Aromatic and aliphatic side chains lie among lysines at this site on an archaeal DUF302 domain-containing protein. A binder must therefore cover greasy surface while accommodating the charges beside it.

Target sequence: MELYYTKETEKPFDEVVEKAQEIAKQKGFGVMAVHDFKAAFAKKNLEFTPYKIVEICKPEFAHKALQEDTNLGLIMPCKINVYQKGDKVIVTGLLTDILKSFSSVELGELPDTVSKLVKEIVDETVKA

Starting design, an 81-residue helical minibinder: GKTLEEKLKEMAELMQELIEEMDENNQLEYLILTNLMIPFADFLESDEYDENPEVAEAFAEKMLKILREVRERVRERKAAS

The predicted pose of the binder on its target:
């Protein structure tokens, strides 16, 4: 089971984060939160690499999944991780295939469809 | 014993180490790490950290224990491959 889909780019960190959000929105995802770990550590005078997690949610998928099992809200939304690793910026998307393993309710093709969109977001983010 | 500040420094360094060491074979470890990082960052940004030193200490100890276990798991997978 593939949990994450990962690509890399030499493009600047801030541009990659902005592009990830832009492309996610173009694919019908809402951006629910952006977590900035470098800034969080800096508040305590600690160094950290540029690292952001973008939480995204596709309303159609979320609505259908929550109608079947409201506890799925505990493991949603999807995440796009963007972080600096040396000269590269890494973009990793959390896939929804894992939902098939945790739910006793049949979700049909929806987890696979959303996972494909997440892979497209990652691929298009690093190409732009 | 380590001070809270020293524990937070160890946490940041360990998270940095894990980010650099993990690869495509550490997907479960990645999931664990990223889900721990979110509540940790929220706590660091809150005033609660400075106002509740006993809570901050307990949180740091728990996080360090989990991060060390994740590091051991990453190291074991590399040794086995």

All structures and outcomes here come from comparing computer-predicted complexes, and none is measured. Each mutant is made from the best design so far, called the incumbent. Binder residues are given as positions, while names such as Y4 always belong to the target.

Problem: Position 30, in the binder's second helix, rests against target Y4 and Y83. Is Y to F at position 30 harmful or helpful to the complex?

Solution: Helpful, by prediction, and this mutant becomes the incumbent. Phenylalanine keeps both partners and adds N81 and T92. Without its hydroxyl, the ring probably settles more easily against the target's strands.

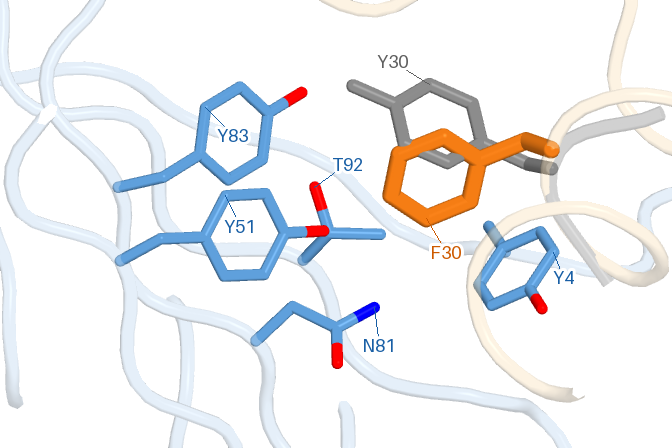
Y to F at position 30, with the old side chain gray, the new one orange, and target Y4, Y51, N81, Y83 and T92 blue. Dashes in these pictures mark polar contacts in a single prediction; the text goes by what most predictions agree on, which may be fewer bonds.

Problem: Position 16, in the first helix, touches F48 and T49 and hydrogen-bonds to the T49 backbone. Evaluate Q to F here against the incumbent.

Solution: It probably underperforms and is dropped. The ring touches only T49, so losing F48 along with the hydrogen bond may be the cost.

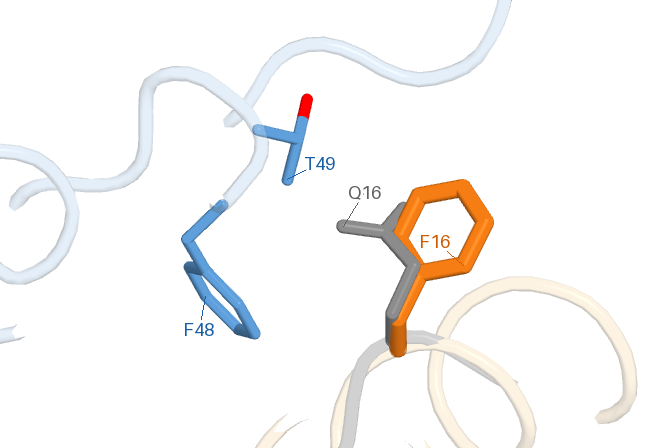
Q to F at position 16, beside target F48 and T49.

Problem: Position 40, in the second helix, leans on F41. True or false: F to E here would outperform the incumbent.

Solution: False, the two are predicted to tie, and phenylalanine stays. Glutamate hardly reaches F41, suggesting that this aromatic contact is dispensable.

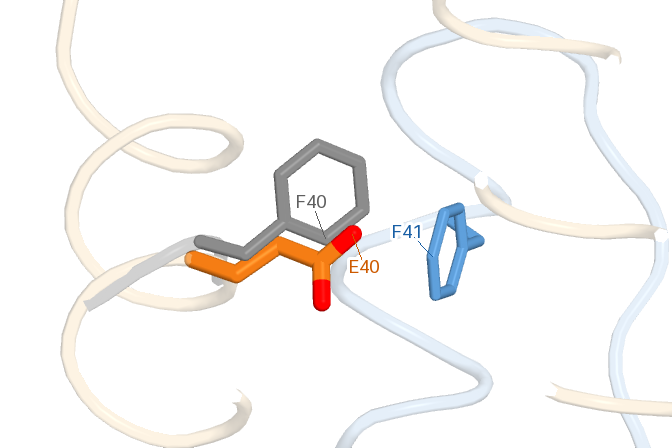
F to E at position 40, beside target F41.

Problem: Position 44 contacts F41 and K44, and position 49, in the third helix, also meets K44. Is binding preserved, improved or reduced following L to F at position 44 with Y to M at position 49?

Solution: Predicted binding is reduced, and neither swap is kept. Both positions retain their partners, and A40 now touches position 44 instead of 45. These contacts neither explain the loss nor single out a swap.

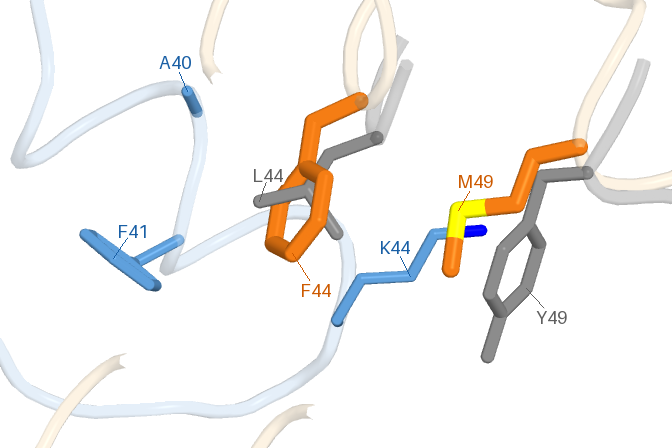
L to F at position 44 and Y to M at position 49, near target A40, F41 and K44.

Problem: Position 45, in the second helix, lies against A40. What is the binding outcome of E to D here?

Solution: No meaningful shift is predicted, so glutamate remains. Aspartate trades A40 for a salt bridge with K43, apparently an even exchange.

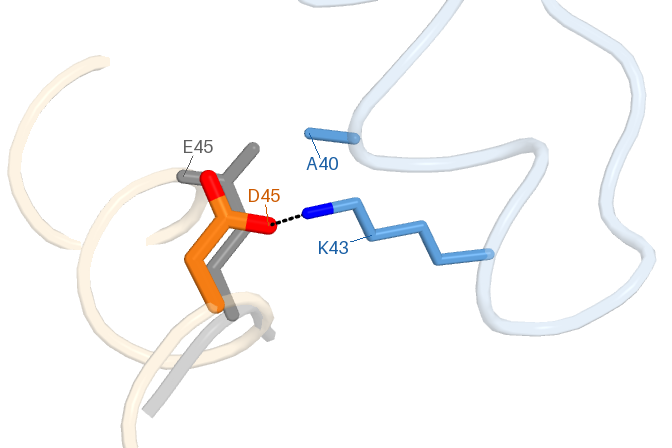
E to D at position 45, near target A40 and K43.

Problem: The ring at position 30 touches Y4, N81, Y83 and T92. Is F to N here harmful or helpful?

Solution: Harmful in the model, so phenylalanine stays. Asparagine reaches only Y4 and is probably too small and polar to cover this patch.

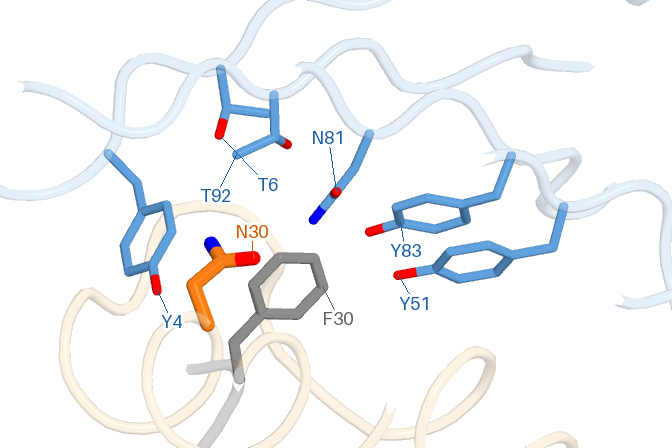
F to N at position 30, with target residues including Y4, N81, Y83 and T92.

Problem: Evaluate L to R at position 44, where the second helix meets F41 and K44.

Solution: It is predicted to underperform the incumbent by a wide margin and is discarded. Arginine still touches K44 and gains a backbone hydrogen bond with K43, but loses F41. Placing a positive charge beside these lysines is the likely penalty.

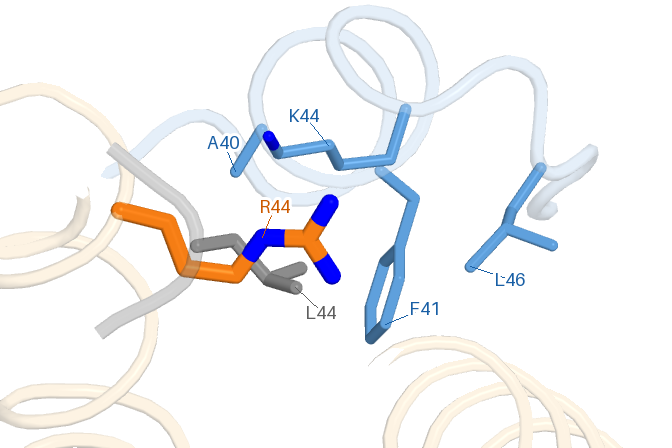
L to R at position 44, near target A40, F41, K44 and L46.

Problem: Position 8, in the first helix, only grazes L46. True or false: L to Y here would outperform the incumbent.

Solution: True, by prediction, and this mutant takes over. Tyrosine lies against L46, while position 9 loses that contact. The larger side chain plausibly spans the gap to this target loop better.

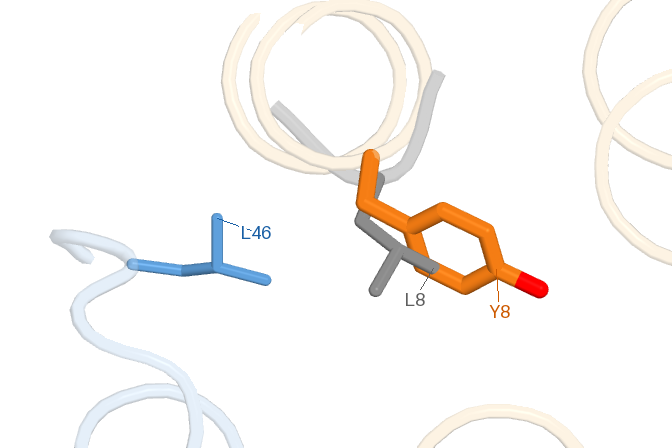
L to Y at position 8, beside target L46.

Problem: In the second helix, position 38 touches H35, F37, I53 and K79, while position 39 has no lasting target contact. Is binding preserved, improved or reduced following I to L at position 38 with P to A at position 39?

Solution: Predicted binding is improved, and both swaps carry forward. Leucine keeps all those partners except K79, and alanine stays clear of the target. Position 34 gains a hydrogen bond to N81, and position 40 reaches L46. Removing proline may regularize the helix, or leucine may fit better, but their effects cannot be separated.

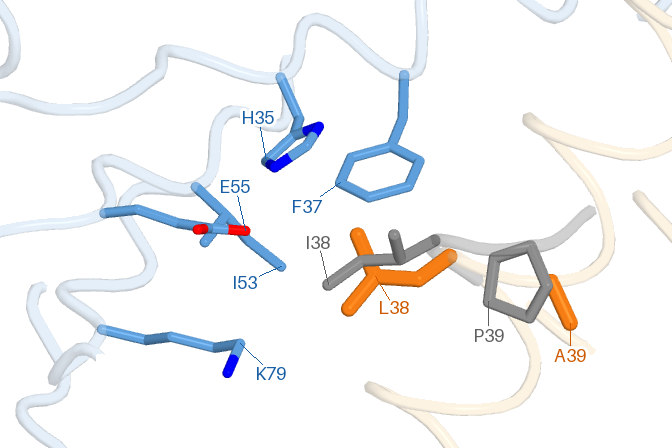
I to L at position 38 and P to A at position 39, with target H35, F37, I53, E55 and K79.

Problem: Early in the second helix, position 27 touches L3 and hydrogen-bonds to the backbone of L3 and Y4, while position 31 meets Y4. What is the binding outcome of Q to V at position 27 with L to I at position 31?

Solution: A predicted reduction, so the incumbent stands. Valine contacts L3 and Y4, and isoleucine keeps Y4. Valine's side chain cannot make the hydrogen bonds, which is a plausible cause, although neither swap is tested alone.

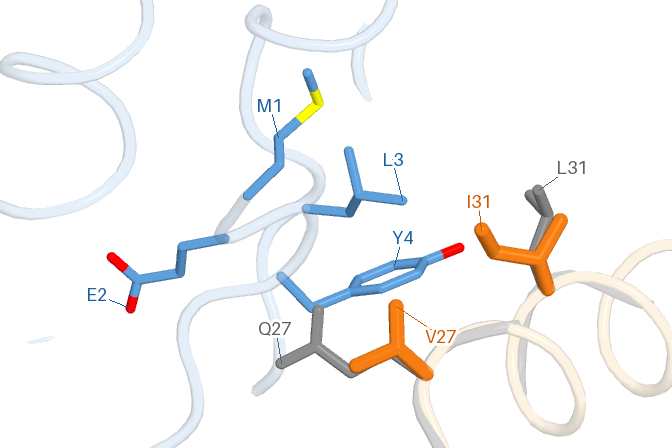
Q to V at position 27 and L to I at position 31, near target M1, E2, L3 and Y4.

Problem: Position 19, in the first helix, nestles against F48, Y51 and Y83 and has a backbone hydrogen bond with K85. Position 50, in the third, forms a salt bridge with K44. Is I to Y at position 19 with D to W at position 50 harmful or helpful?

Solution: Harmful, as modelled, and both are dropped. Tyrosine keeps Y51 and Y83 and hydrogen-bonds to Y51, but loses F48 and K85. Tryptophan touches K44 without pairing its charge. Either added bulk or the lost salt bridge could be responsible.

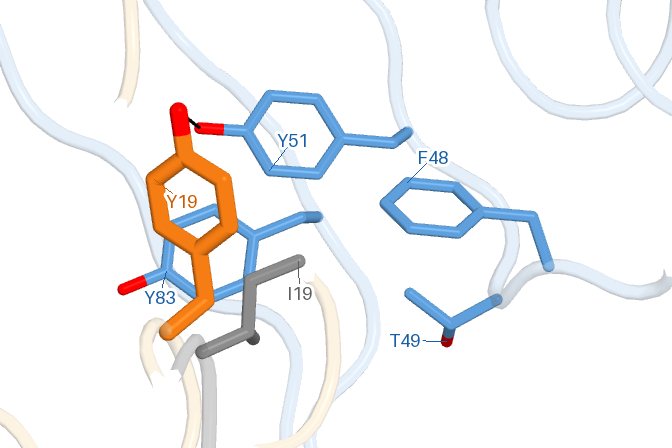
I to Y at position 19, near target F48, T49, Y51 and Y83.

Problem: Position 38 contacts H35, F37 and I53, and position 40 contacts F41 and L46. Evaluate L to V at position 38 with F to Y at position 40.

Solution: This mutant is predicted to fall far below the incumbent and is set aside. Valine retains only H35, and tyrosine only F41. The shorter valine may leave a hydrophobic gap, though tyrosine could share the blame.

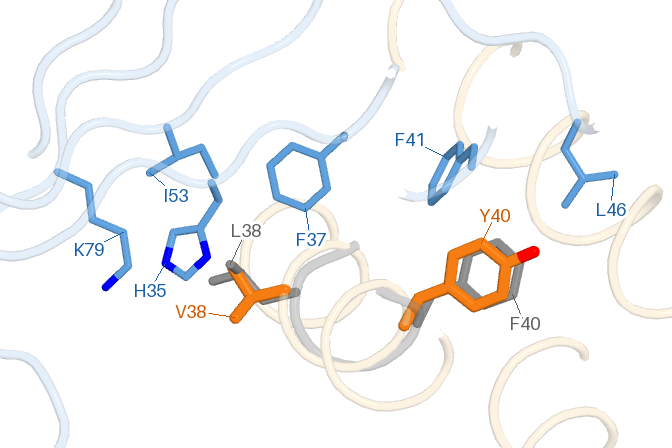
L to V at position 38 and F to Y at position 40, with target residues including H35, F37, F41, L46 and I53.

Problem: Position 19 engages F48, Y51, Y83 and K85, while position 28 just brushes L3. True or false: I to V at position 19 with L to A at position 28 would outperform the incumbent.

Solution: False, a tie is predicted, and neither is adopted. Valine keeps Y51 and Y83, which may be enough, while alanine makes no persistent contact.

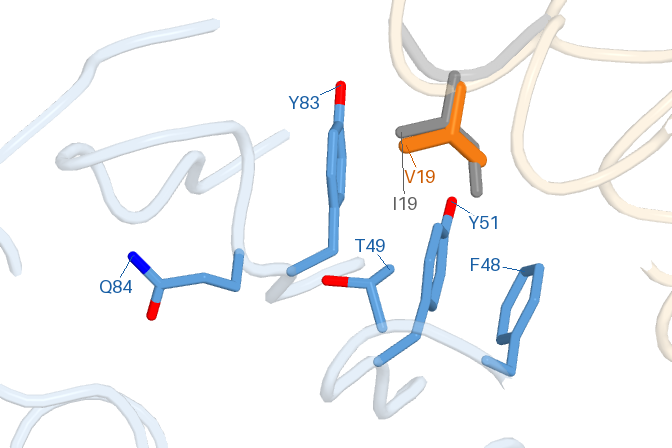
I to V at position 19, with target residues including F48, Y51 and Y83.

Problem: Position 44 now touches F41, K44 and L46. Is binding preserved, improved or reduced following L to E here?

Solution: Predicted binding is preserved, and leucine stays. Glutamate forms a salt bridge with K44 that may repay the lost packing. The contrast with arginine suggests that the sign of the charge matters here.

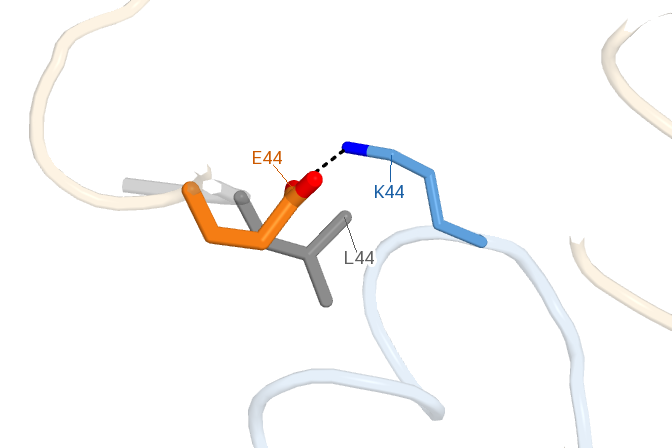
L to E at position 44 beside target K44, with the old binder overlaid on the new pose.

Problem: Position 16 still touches F48 and T49 and hydrogen-bonds to the T49 backbone. What is the binding outcome of Q to R here?

Solution: No meaningful shift is expected, and glutamine remains. Arginine loses T49 but lies along E47 and F48. Since phenylalanine also loses the hydrogen bond, arginine may fare better by keeping F48 or by staying polar.

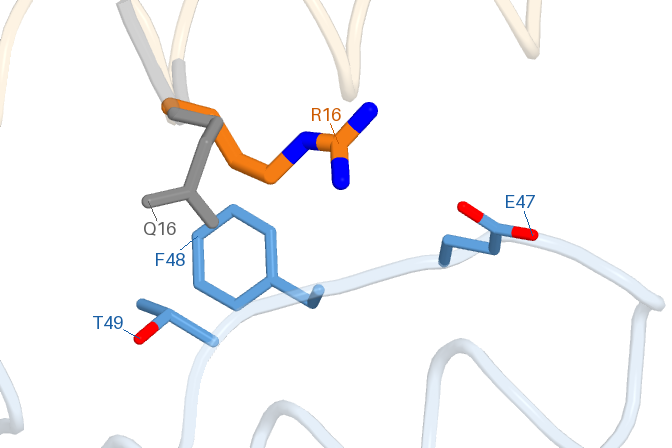
Q to R at position 16, near target E47, F48 and T49.

Problem: Position 22, in a loop, has a backbone hydrogen bond with K85, and position 76, in the fourth helix, has no stable target contact. Is M to L at position 22 with E to K at position 76 harmful or helpful?

Solution: Neither. The prediction is roughly neutral, and the incumbent holds. The backbone bond survives, presumably indifferent to the side chain, and position 76 remains outside the interface.

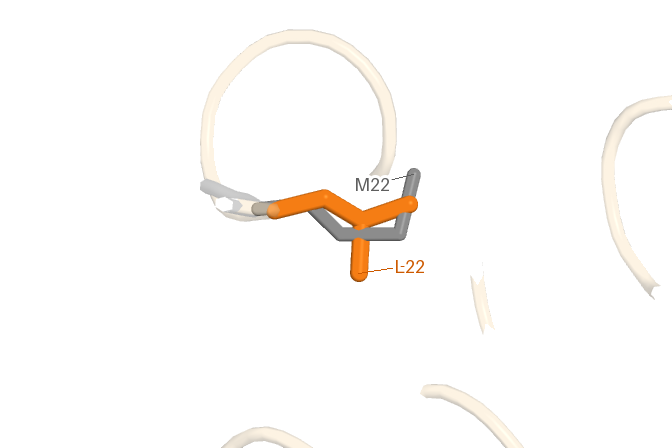
M to L at position 22, with no target residue near enough to show.

Problem: Position 9, in the first helix, only skims L46. Evaluate K to Y here.

Solution: It probably matches the incumbent and is not kept. Tyrosine also merely skims L46, so a ring seems less well placed here than at position 8.

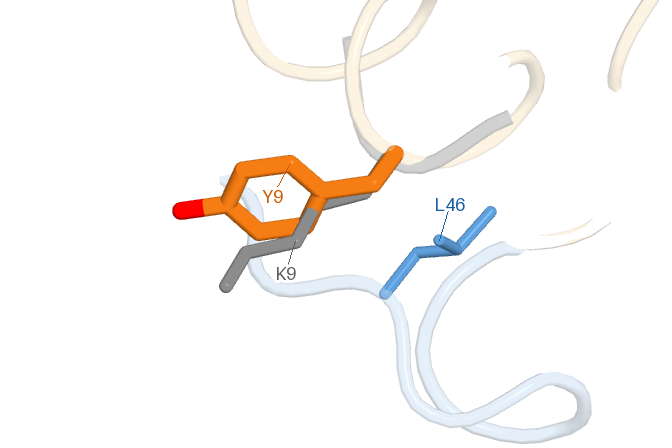
K to Y at position 9, near target L46.

The best design carries L to Y at position 8, Y to F at position 30, I to L at position 38 and P to A at position 39. It is predicted to bind far better than the start, with a confidently modelled interface.

Final sequence: GKTLEEKYKEMAELMQELIEEMDENNQLEFLILTNLMLAFADFLESDEYDENPEVAEAFAEKMLKILREVRERVRERKAAS

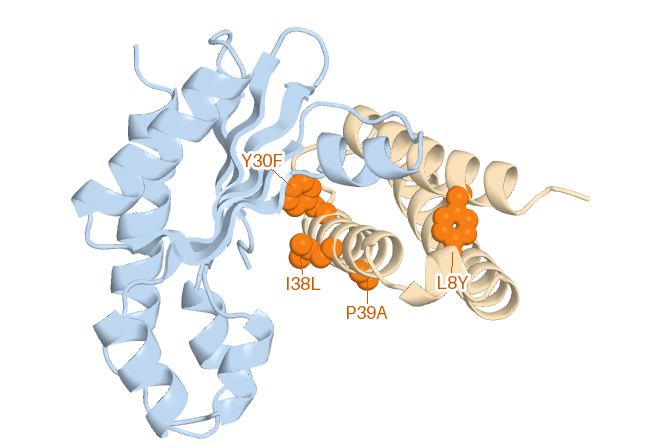
The final complex, with the target pale blue, the binder pale orange, and side chains that differ from the start as orange spheres.

The predictions favor a hydrophobic binder face with polar anchors at its edges. Position 30 does best with phenylalanine against Y4 and Y83. Leucine at position 38, over H35, F37 and I53, is favored together with alanine at position 39. Tyrosine at position 8 helps, although its L46 contact is not seen in every model. Nonpolar side chains at positions 12, 15, 19, 37 and 41 cover the target's aromatic rings, though of these only position 19 is varied. Glutamines at positions 16 and 27 bond to target backbone, threonine at position 34 bonds to N81, and aspartate at position 50 pairs with K44. Position 44 accepts leucine or glutamate.

The predictions strongly disfavor arginine at position 44, and valine at position 38 combined with tyrosine at position 40. They also argue against asparagine at position 30 and phenylalanine at position 16. Paired swaps suggest caution about giving up the hydrogen bonds at position 27, or placing bulky rings at positions 19 and 50.